# Nanobody mutations against a ribonuclease P protein

Target, the ribonuclease P protein component from Peptococcaceae bacterium: MWPYLCIEGVLLLKKQYRLRKNNDFKRVYEGKVSIPAGTLVLYVLKTQRKGPPRIGISVSKRVGNSVVRNRARRRLREAMRPYLELLPYGMDLIIIGRVRIAEASFSQIQKDLSRVLSRSGCLGK

Starting nanobody (VHH): QVQLQESGGGLVQAGGSLRLTCALSERTSSFYIHGWFRQPPGKEREFVASLARKTGFTHYTDSVKGRFTISRDNAENTLYLQMNSLKTEDTAVYYCAAEGEGGGPRSLYYDYWGQGTQVTVSS

Co-folded model of the target and the binder:
């Protein structure tokens, strides 16, 4: 099952894979399980929900203006793509772009993301 | 230098139980991922179980689900594998492993490995 939509050349997460509600973000943060890397931080919460994994992407206002932050969000979504099918059902994840992400290569973002996902043990394989 | 040493292996009848212990030279809180692997006679080493420290997530190979439990004790610098309802197919050398990079918890690229302990399950 493909978790992304391609609309006018832009990859978007399907609604069932998006962490959207403020209370859901709050619950993930309150779980206090975070794993940092140079360009990003991963927060993870295993829920009792039976649905597919949900991903929230946040970029700090300290990263830059709206153009810079939107670019960071797009790169984080792209980097997550190969992992979505590896995540168990019932998982809520938040990926926070840190200040260094603005100047980071895509390869560095991919490396940091792989590192935090591996260290969380959230991948099924 | 990180060192891991397994113990608790031995000979046991099918249906029995064993508890494997992995003593680490550093606290278990120094590592993100812990794993147990096994090498059956004449076969390649295979994944058994893993535990992620920060999340508490566990993974098990299908053949041991419901029978084996991985756990750790922060105060004792130990990792455990409780093996219940043992079958002759569980006969293998069992290895503990810690800290990994790349891929998921089933990877054989863990940084640190013990020397193994023999488990033999007789019918």
């Amino acid at each position: 099952m493909w978790p992304y939509l391609c609309i006018e050349g832009v990859l978007l997460l399907k609604k069932q894979y998006r962490l959207r509600k403020n209370n859901d973000f709050k619950r993930v943060y309150e779980g206090k399980v975070s794993i940092p890397a140079g360009t990003l931080v991963l927060y993870v919460l295993k829920t009792q929900r039976k649905g597919p994994p949900r991903i929230g992407i946040s970029v700090s206002k300290r990263v830059g203006n709206s153009v810079v932050r939107n670019r960071a969000r797009r790169r984080l979504r792209e980097a997550m793509r190969p992992y979505l099918e590896l995540l168990p059902y019932g998982m809520d994840l938040i990926i926070i772009g840190r200040v260094r992400i603005a100047e980071a290569s895509f390869s560095q973002i991919q490396k940091d993301l792989s590192r935090v996902l591996s260290r969380s043990g959230c991948l099924g394989k | 230098q990180v060192q891991l040493q397994e113990s608790g292996g031995g000979l046991v009848q099918a249906g029995g139980s064993l508890r494997l212990t992995c003593a680490l030279s550093e606290r278990t809180s120094s590592f993100y991922i812990h794993g147990w692997f096994r090498q059956p006679p004449g076969k390649e080493r295979e994944f058994v179980a893993s535990l992620a420290r920060k999340t508490g997530f566990t993974h098990y190979t299908d053949s041991v689900k419901g029978r084996f439990t991985i756990s750790r004790d922060n105060a004792e610098n130990t990792l455990y594998l409780q093996m219940n309802s043992l079958k002759t197919e569980d006969t293998a050398v069992y290895y503990c492993a810690a800290e990994g990079e790349g891929g998921g918890p089933r990877s054989l690229y863990y940084d640190y490995w013990g020397q193994g302990t023999q488990v033999t399950v007789s019918s």

The site comprised the target's helical Ser118 to Ser120, the following loop from Gly121 to Lys125, and strand residues Val33 to Pro36, Val44, Lys46 and Met91. Numbering runs sequentially along each chain, without an antibody scheme. All structures and binding outcomes here are predictions, with no measurements behind them.

In the starting binder, Tyr32 and Ile33 of CDR1 lay against target Arg119, which formed a salt bridge with Glu99 of CDR3. CDR2 spanned strands, helix and loop through Lys54, Thr55, Phe57 and His59. Each design was built on the best so far, the incumbent, and compared with it.

## Design 1: p.Arg106Gly

With p.Arg106Gly, predicted affinity for the target rose. The CDR3 arginine had only grazed target Gly124 and Lys125, and the glycine brushed Ser118 and Leu123. Elsewhere, binder Tyr32 reached target Ile35, framework Phe47 met target Lys125, and binder His59 gained a hydrogen bond to the target's Gly124 backbone, although binder Phe57 left target Val44. Removing a positive charge near Lys125 may have let the surfaces settle together. This became the incumbent.

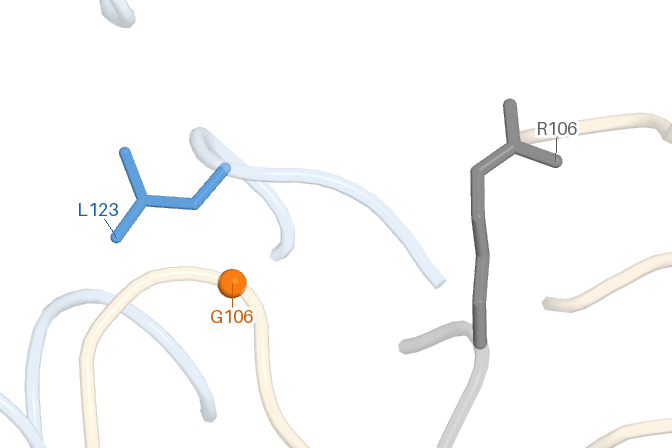
The p.Arg106Gly site with the old binder laid onto the new pose, showing the old side chain in gray, the new residue in orange and target Leu123 in blue. Each close-up shows one of several predicted models, with close polar atoms joined by dashes; the discussion ignores those that don't recur across predictions.

## Design 2: p.Tyr32Ile + p.Ile33Phe + p.Gly103Tyr

For p.Tyr32Ile + p.Ile33Phe + p.Gly103Tyr, the computed binding outlook was strongly negative. In the incumbent, Tyr32 touched target Ile35 and joined Ile33 against target Arg119, while the Gly103 backbone hydrogen-bonded to target Ser114. The mutant could not be placed reliably. Reshaping the surface around Arg119 was a plausible cause, but no single mutation could be blamed.

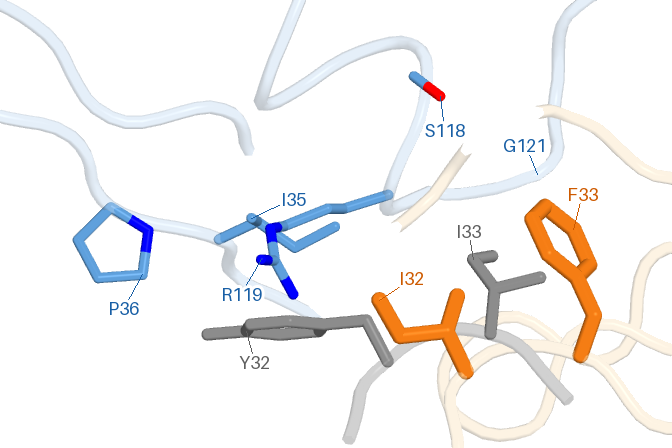
Binder p.Ile33Phe and p.Tyr32Ile with target Ile35, Pro36, Ser118, Arg119 and Gly121.

## Design 3: p.Tyr109Gly

The mutation p.Tyr109Gly was worth a look, because it impaired predicted binding. Neither residue at this CDR3 position held a lasting target contact, yet the pose shifted. Binder Leu108 came away from target Ser118 and Lys125, while binder Lys54 gained a hydrogen bond to the target's Ser34 backbone. The tyrosine may have braced CDR3 in a way that flexible glycine could not.

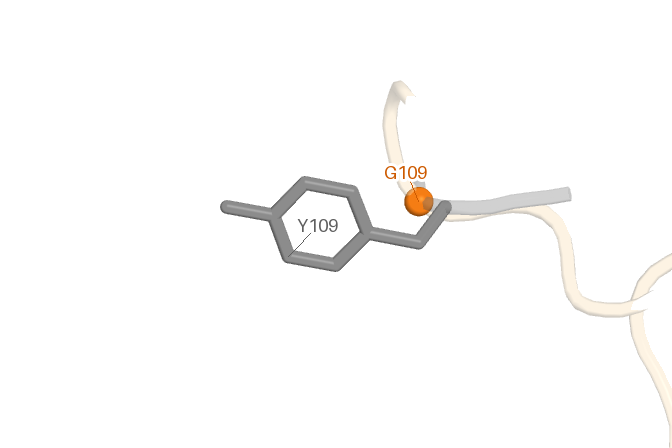
Binder p.Tyr109Gly, with no target residue near enough to be drawn.

## Design 4: p.Lys54Leu + p.Glu99Asp + p.Leu108Ile

Modelled binding after p.Lys54Leu + p.Glu99Asp + p.Leu108Ile was weaker. Binder Leu54 rested on target Ile35, where lysine had skimmed Val33 to Ile35. However, the shorter Asp99 lost the salt bridge to target Arg119, and Ile108 traded leucine's packing for faint contact with target Gly124 and Lys125. Binder Phe57 picked up target Pro88, while binder His59 lost its bond to Gly124. The losses probably outweighed the new packing, though their shares were unresolved.

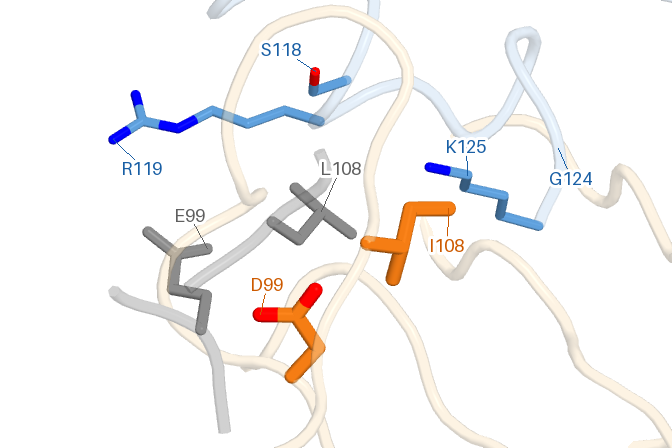
Binder p.Leu108Ile and p.Glu99Asp with target Ser118, Arg119, Gly124 and Lys125.

## Design 5: p.Ile33Tyr + p.Lys54Ile + p.Thr55Ala

With p.Ile33Tyr + p.Lys54Ile + p.Thr55Ala, predicted affinity fell sharply, and no dependable complex emerged. Binder Thr55 had sat against target Val44 and Ser120 and hydrogen-bonded to the Ser120 backbone. Alanine lacks its hydroxyl and branching, while tyrosine added bulk beside target Arg119. Either could have hurt, as could the change at the lightly engaged position 54.

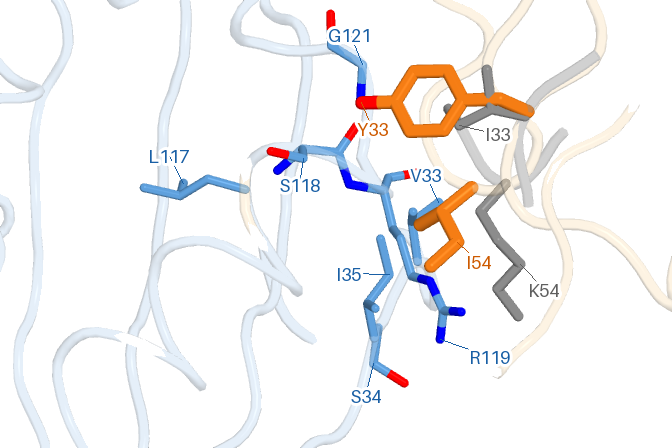
Binder p.Ile33Tyr and p.Lys54Ile laid onto the earlier pose, near target Val33 to Ile35 and Leu117 to Arg119.

## Design 6: p.Lys54Tyr + p.Thr55Ser + p.Gly106Arg

The predicted outlook for p.Lys54Tyr + p.Thr55Ser + p.Gly106Arg was much poorer, with no trustworthy pose to inspect. Serine kept the hydroxyl of binder Thr55 but lacked a methyl group that may have served the packing against target Val44 and Ser120. The design also put a large ring at position 54 and restored the arginine whose removal had helped, so several penalties may have combined.

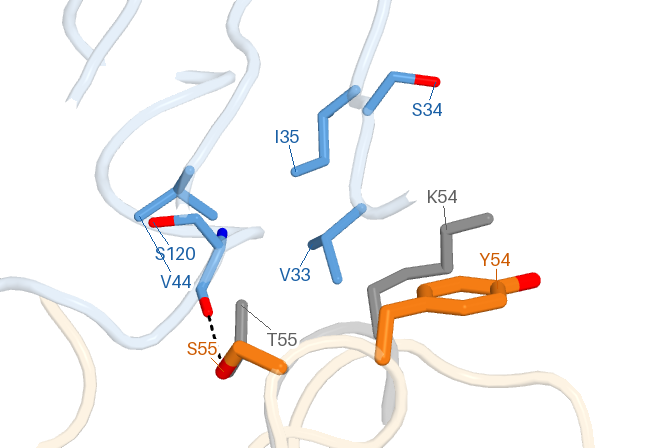
Binder p.Thr55Ser and p.Lys54Tyr with target Val33 to Ile35, Val44 and Ser120.

## Design 7: p.Leu108Asn

The mutation p.Leu108Asn merited attention because it weakened computed binding. Leucine had lain against target Ser118 and Lys125, whereas asparagine kept only Lys125, and binder Tyr32 lost target Ile35. New hydrogen bonds, from binder Lys54 to the target's Ser34 backbone and from the binder's Glu101 backbone to target Arg119, did not compensate. Nonpolar packing seemed to suit position 108 better than an amide of similar size.

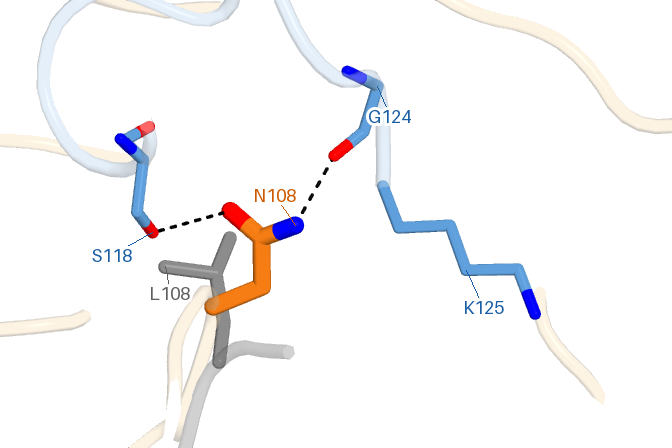
Binder p.Leu108Asn with target Ser118, Gly124 and Lys125.

## Design 8: p.His59Tyr

Predicted binding after p.His59Tyr was far weaker. The CDR2 histidine had hydrogen-bonded to the backbone of target Gly121 and Gly124 and rested against Gly124. The tyrosine mutant had no credible placement. Backbone groups demand precise geometry, and the longer phenol probably could not reproduce that of the imidazole nitrogens.

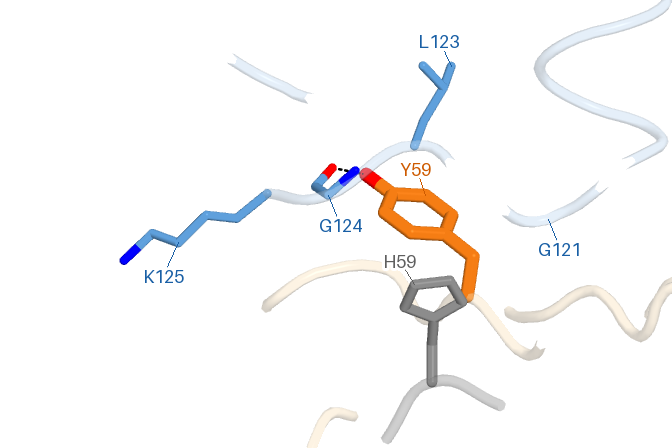
Binder p.His59Tyr with target Gly121, Leu123, Gly124 and Lys125.

## Design 9: p.Ser50Gly

With p.Ser50Gly, expected affinity dropped steeply. The CDR2 serine had contacted target Lys125, and without it the binding mode became uncertain. That contact alone hardly explained so large an effect; glycine may also have loosened the base of CDR2.

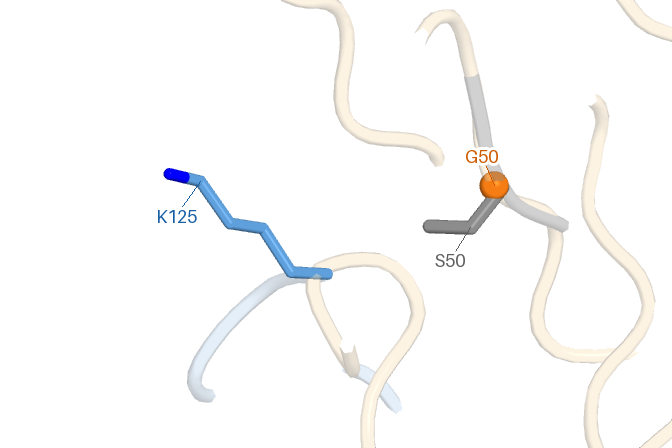
Binder p.Ser50Gly laid onto the earlier pose, beside target Lys125.

## Design 10: p.Phe57Ser

For p.Phe57Ser, the modelled binding outlook was strongly negative. The CDR2 ring had covered target Lys46, Met91, Gly121 and Cys122, and no convincing pose survived its removal. A small polar serine presumably could not bury this patch, where methionine and cysteine offer nonpolar surface.

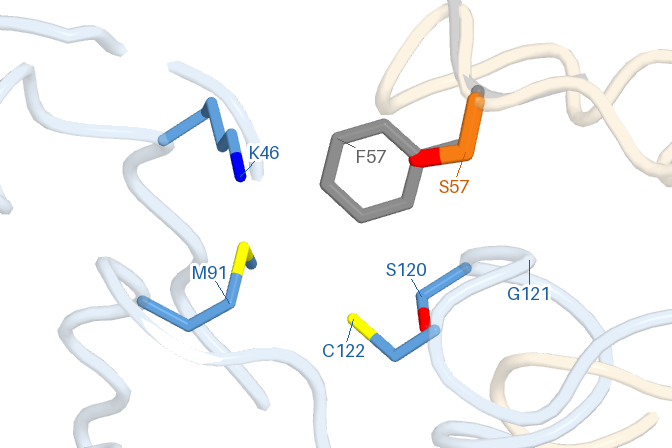
Binder p.Phe57Ser laid onto the earlier pose, with target Lys46, Met91 and Ser120 to Cys122.

## Design 11: p.Lys54Gln + p.Phe57Ile + p.Gly103Arg

The combination p.Lys54Gln + p.Phe57Ile + p.Gly103Arg was worth a look, because it improved predicted binding. Binder Gln54 replaced lysine's glancing contacts with a hydrogen bond to the target's Ser34 backbone. Binder Ile57 gave up target Lys46 but kept Met91, Gly121 and Cys122, suggesting that the patch needed hydrophobic bulk more than an aromatic ring. Binder Arg103 lost glycine's backbone bond to target Ser114 and found no stable partner. The credit could not be divided, and all three mutations joined p.Arg106Gly in the new incumbent.

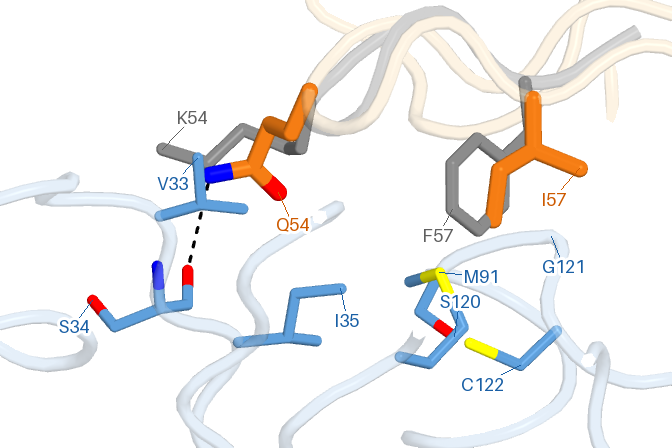
Binder p.Phe57Ile and p.Lys54Gln with target Val33 to Ile35, Met91 and Ser120 to Cys122.

## Design 12: p.Ile33Tyr

Computed binding after p.Ile33Tyr was much weaker. Isoleucine had fitted against target Arg119, whereas tyrosine yielded no reliable complex, perhaps because the space was too tight for a ring. This agreed with designs 2 and 5, which also carried aromatics at position 33, but here the mutation stood alone.

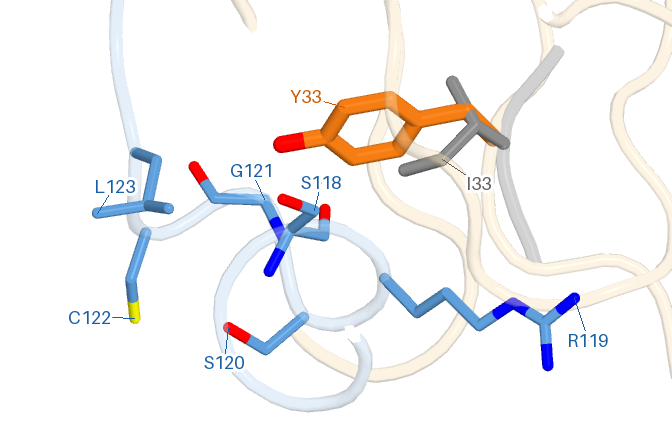
Binder p.Ile33Tyr laid onto the earlier pose, with target Ser118 to Leu123.

## Design 13: p.Gln54Tyr

With p.Gln54Tyr, predicted affinity fell. The hydrogen bond to the target's Ser34 backbone disappeared, and tyrosine merely brushed target Val33. A flexible amide appeared better suited to this strand than a rigid ring.

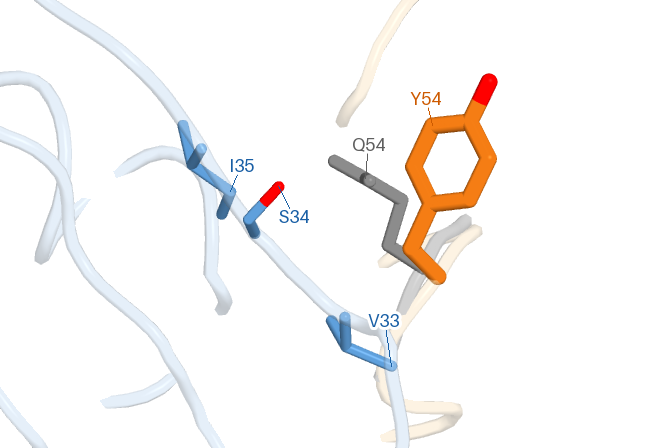
Binder p.Gln54Tyr with target Val33, Ser34 and Ile35.

## Design 14: p.Glu99Asp + p.Glu101Asp + p.Leu108Asp

The computed outlook for p.Glu99Asp + p.Glu101Asp + p.Leu108Asp was negative. Binder Asp99 lost both packing and the salt bridge with target Arg119, and binder Asp108 left target Ser118. Binder Asp101 bonded through its backbone to Arg119, which Glu101 had only grazed, but CDR1 loosened: Tyr32 lost target Ile35, and Ile33 lost Arg119. As in design 4, aspartate seemed too short at position 99, though neither design isolated it.

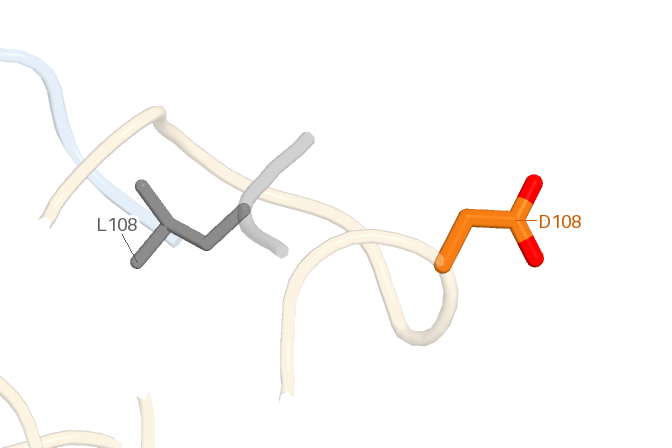
Binder p.Leu108Asp, with the old binder laid onto the new pose and no target residue close enough to draw.

## Design 15: p.Glu99Trp

The mutation p.Glu99Trp merited attention because it severely impaired modelled binding. Glutamate had lain along target Arg119 and paired with its charge, while the tryptophan mutant could not be positioned with confidence. Lost charge pairing and crowding by the indole were both plausible causes.

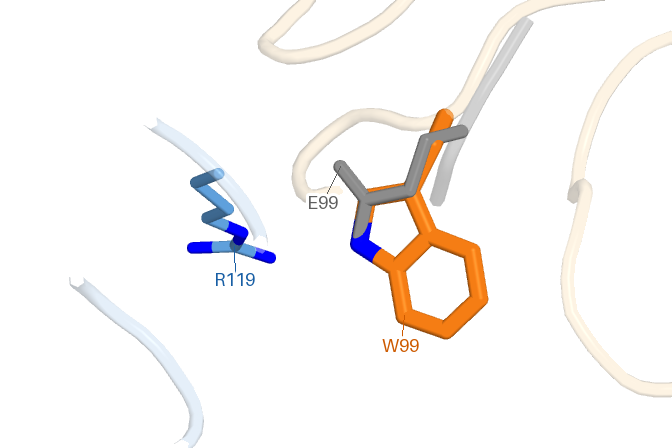
Binder p.Glu99Trp laid onto the earlier pose, beside target Arg119.

## The final incumbent

Design 11 was the best overall, carrying p.Lys54Gln + p.Phe57Ile + p.Gly103Arg + p.Arg106Gly. Its predicted binding was far better than that of the start, with moderate confidence in the modelled interface.

Final sequence: QVQLQESGGGLVQAGGSLRLTCALSERTSSFYIHGWFRQPPGKEREFVASLARQTGITHYTDSVKGRFTISRDNAENTLYLQMNSLKTEDTAVYYCAAEGEGRGPGSLYYDYWGQGTQVTVSS

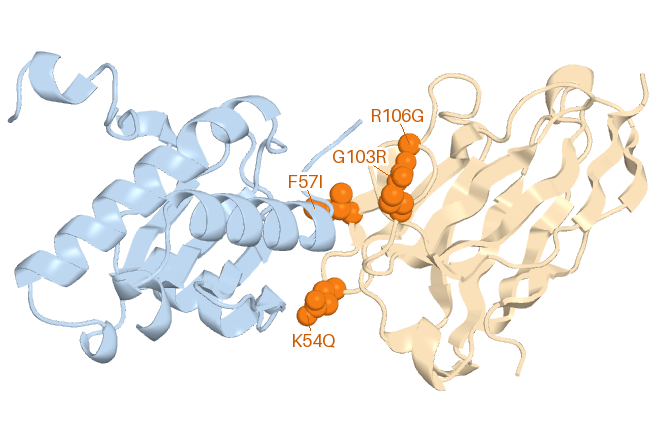
The whole final complex, with the target pale blue, the binder pale orange and side chains that differ from the start as orange spheres.

## What this target wants from a binder

The predictions favored surrounding target Arg119 with binder Tyr32, a compact aliphatic Ile33 and a Glu99 long enough to form the salt bridge. In CDR2, they favored hydrogen bonds to the target's backbone: Gln54 to Ser34, Thr55 to Ser120 and His59 to Gly121. They also preferred hydrophobic side chains at binder position 57, isoleucine or phenylalanine over target Met91 and Cys122, and at position 108, leucine against target Ser118. Glycine fared better than arginine at binder position 106, while the value of Arg103 remained unresolved.

In the binder, the predictions argued against aromatics at 33, tyrosine at 54 or 59, tryptophan and probably aspartate at 99, and polar replacements at 57 or 108. They also disfavored glycine in place of Ser50 or Tyr109, which may support the binding loops despite little or no contact with the target.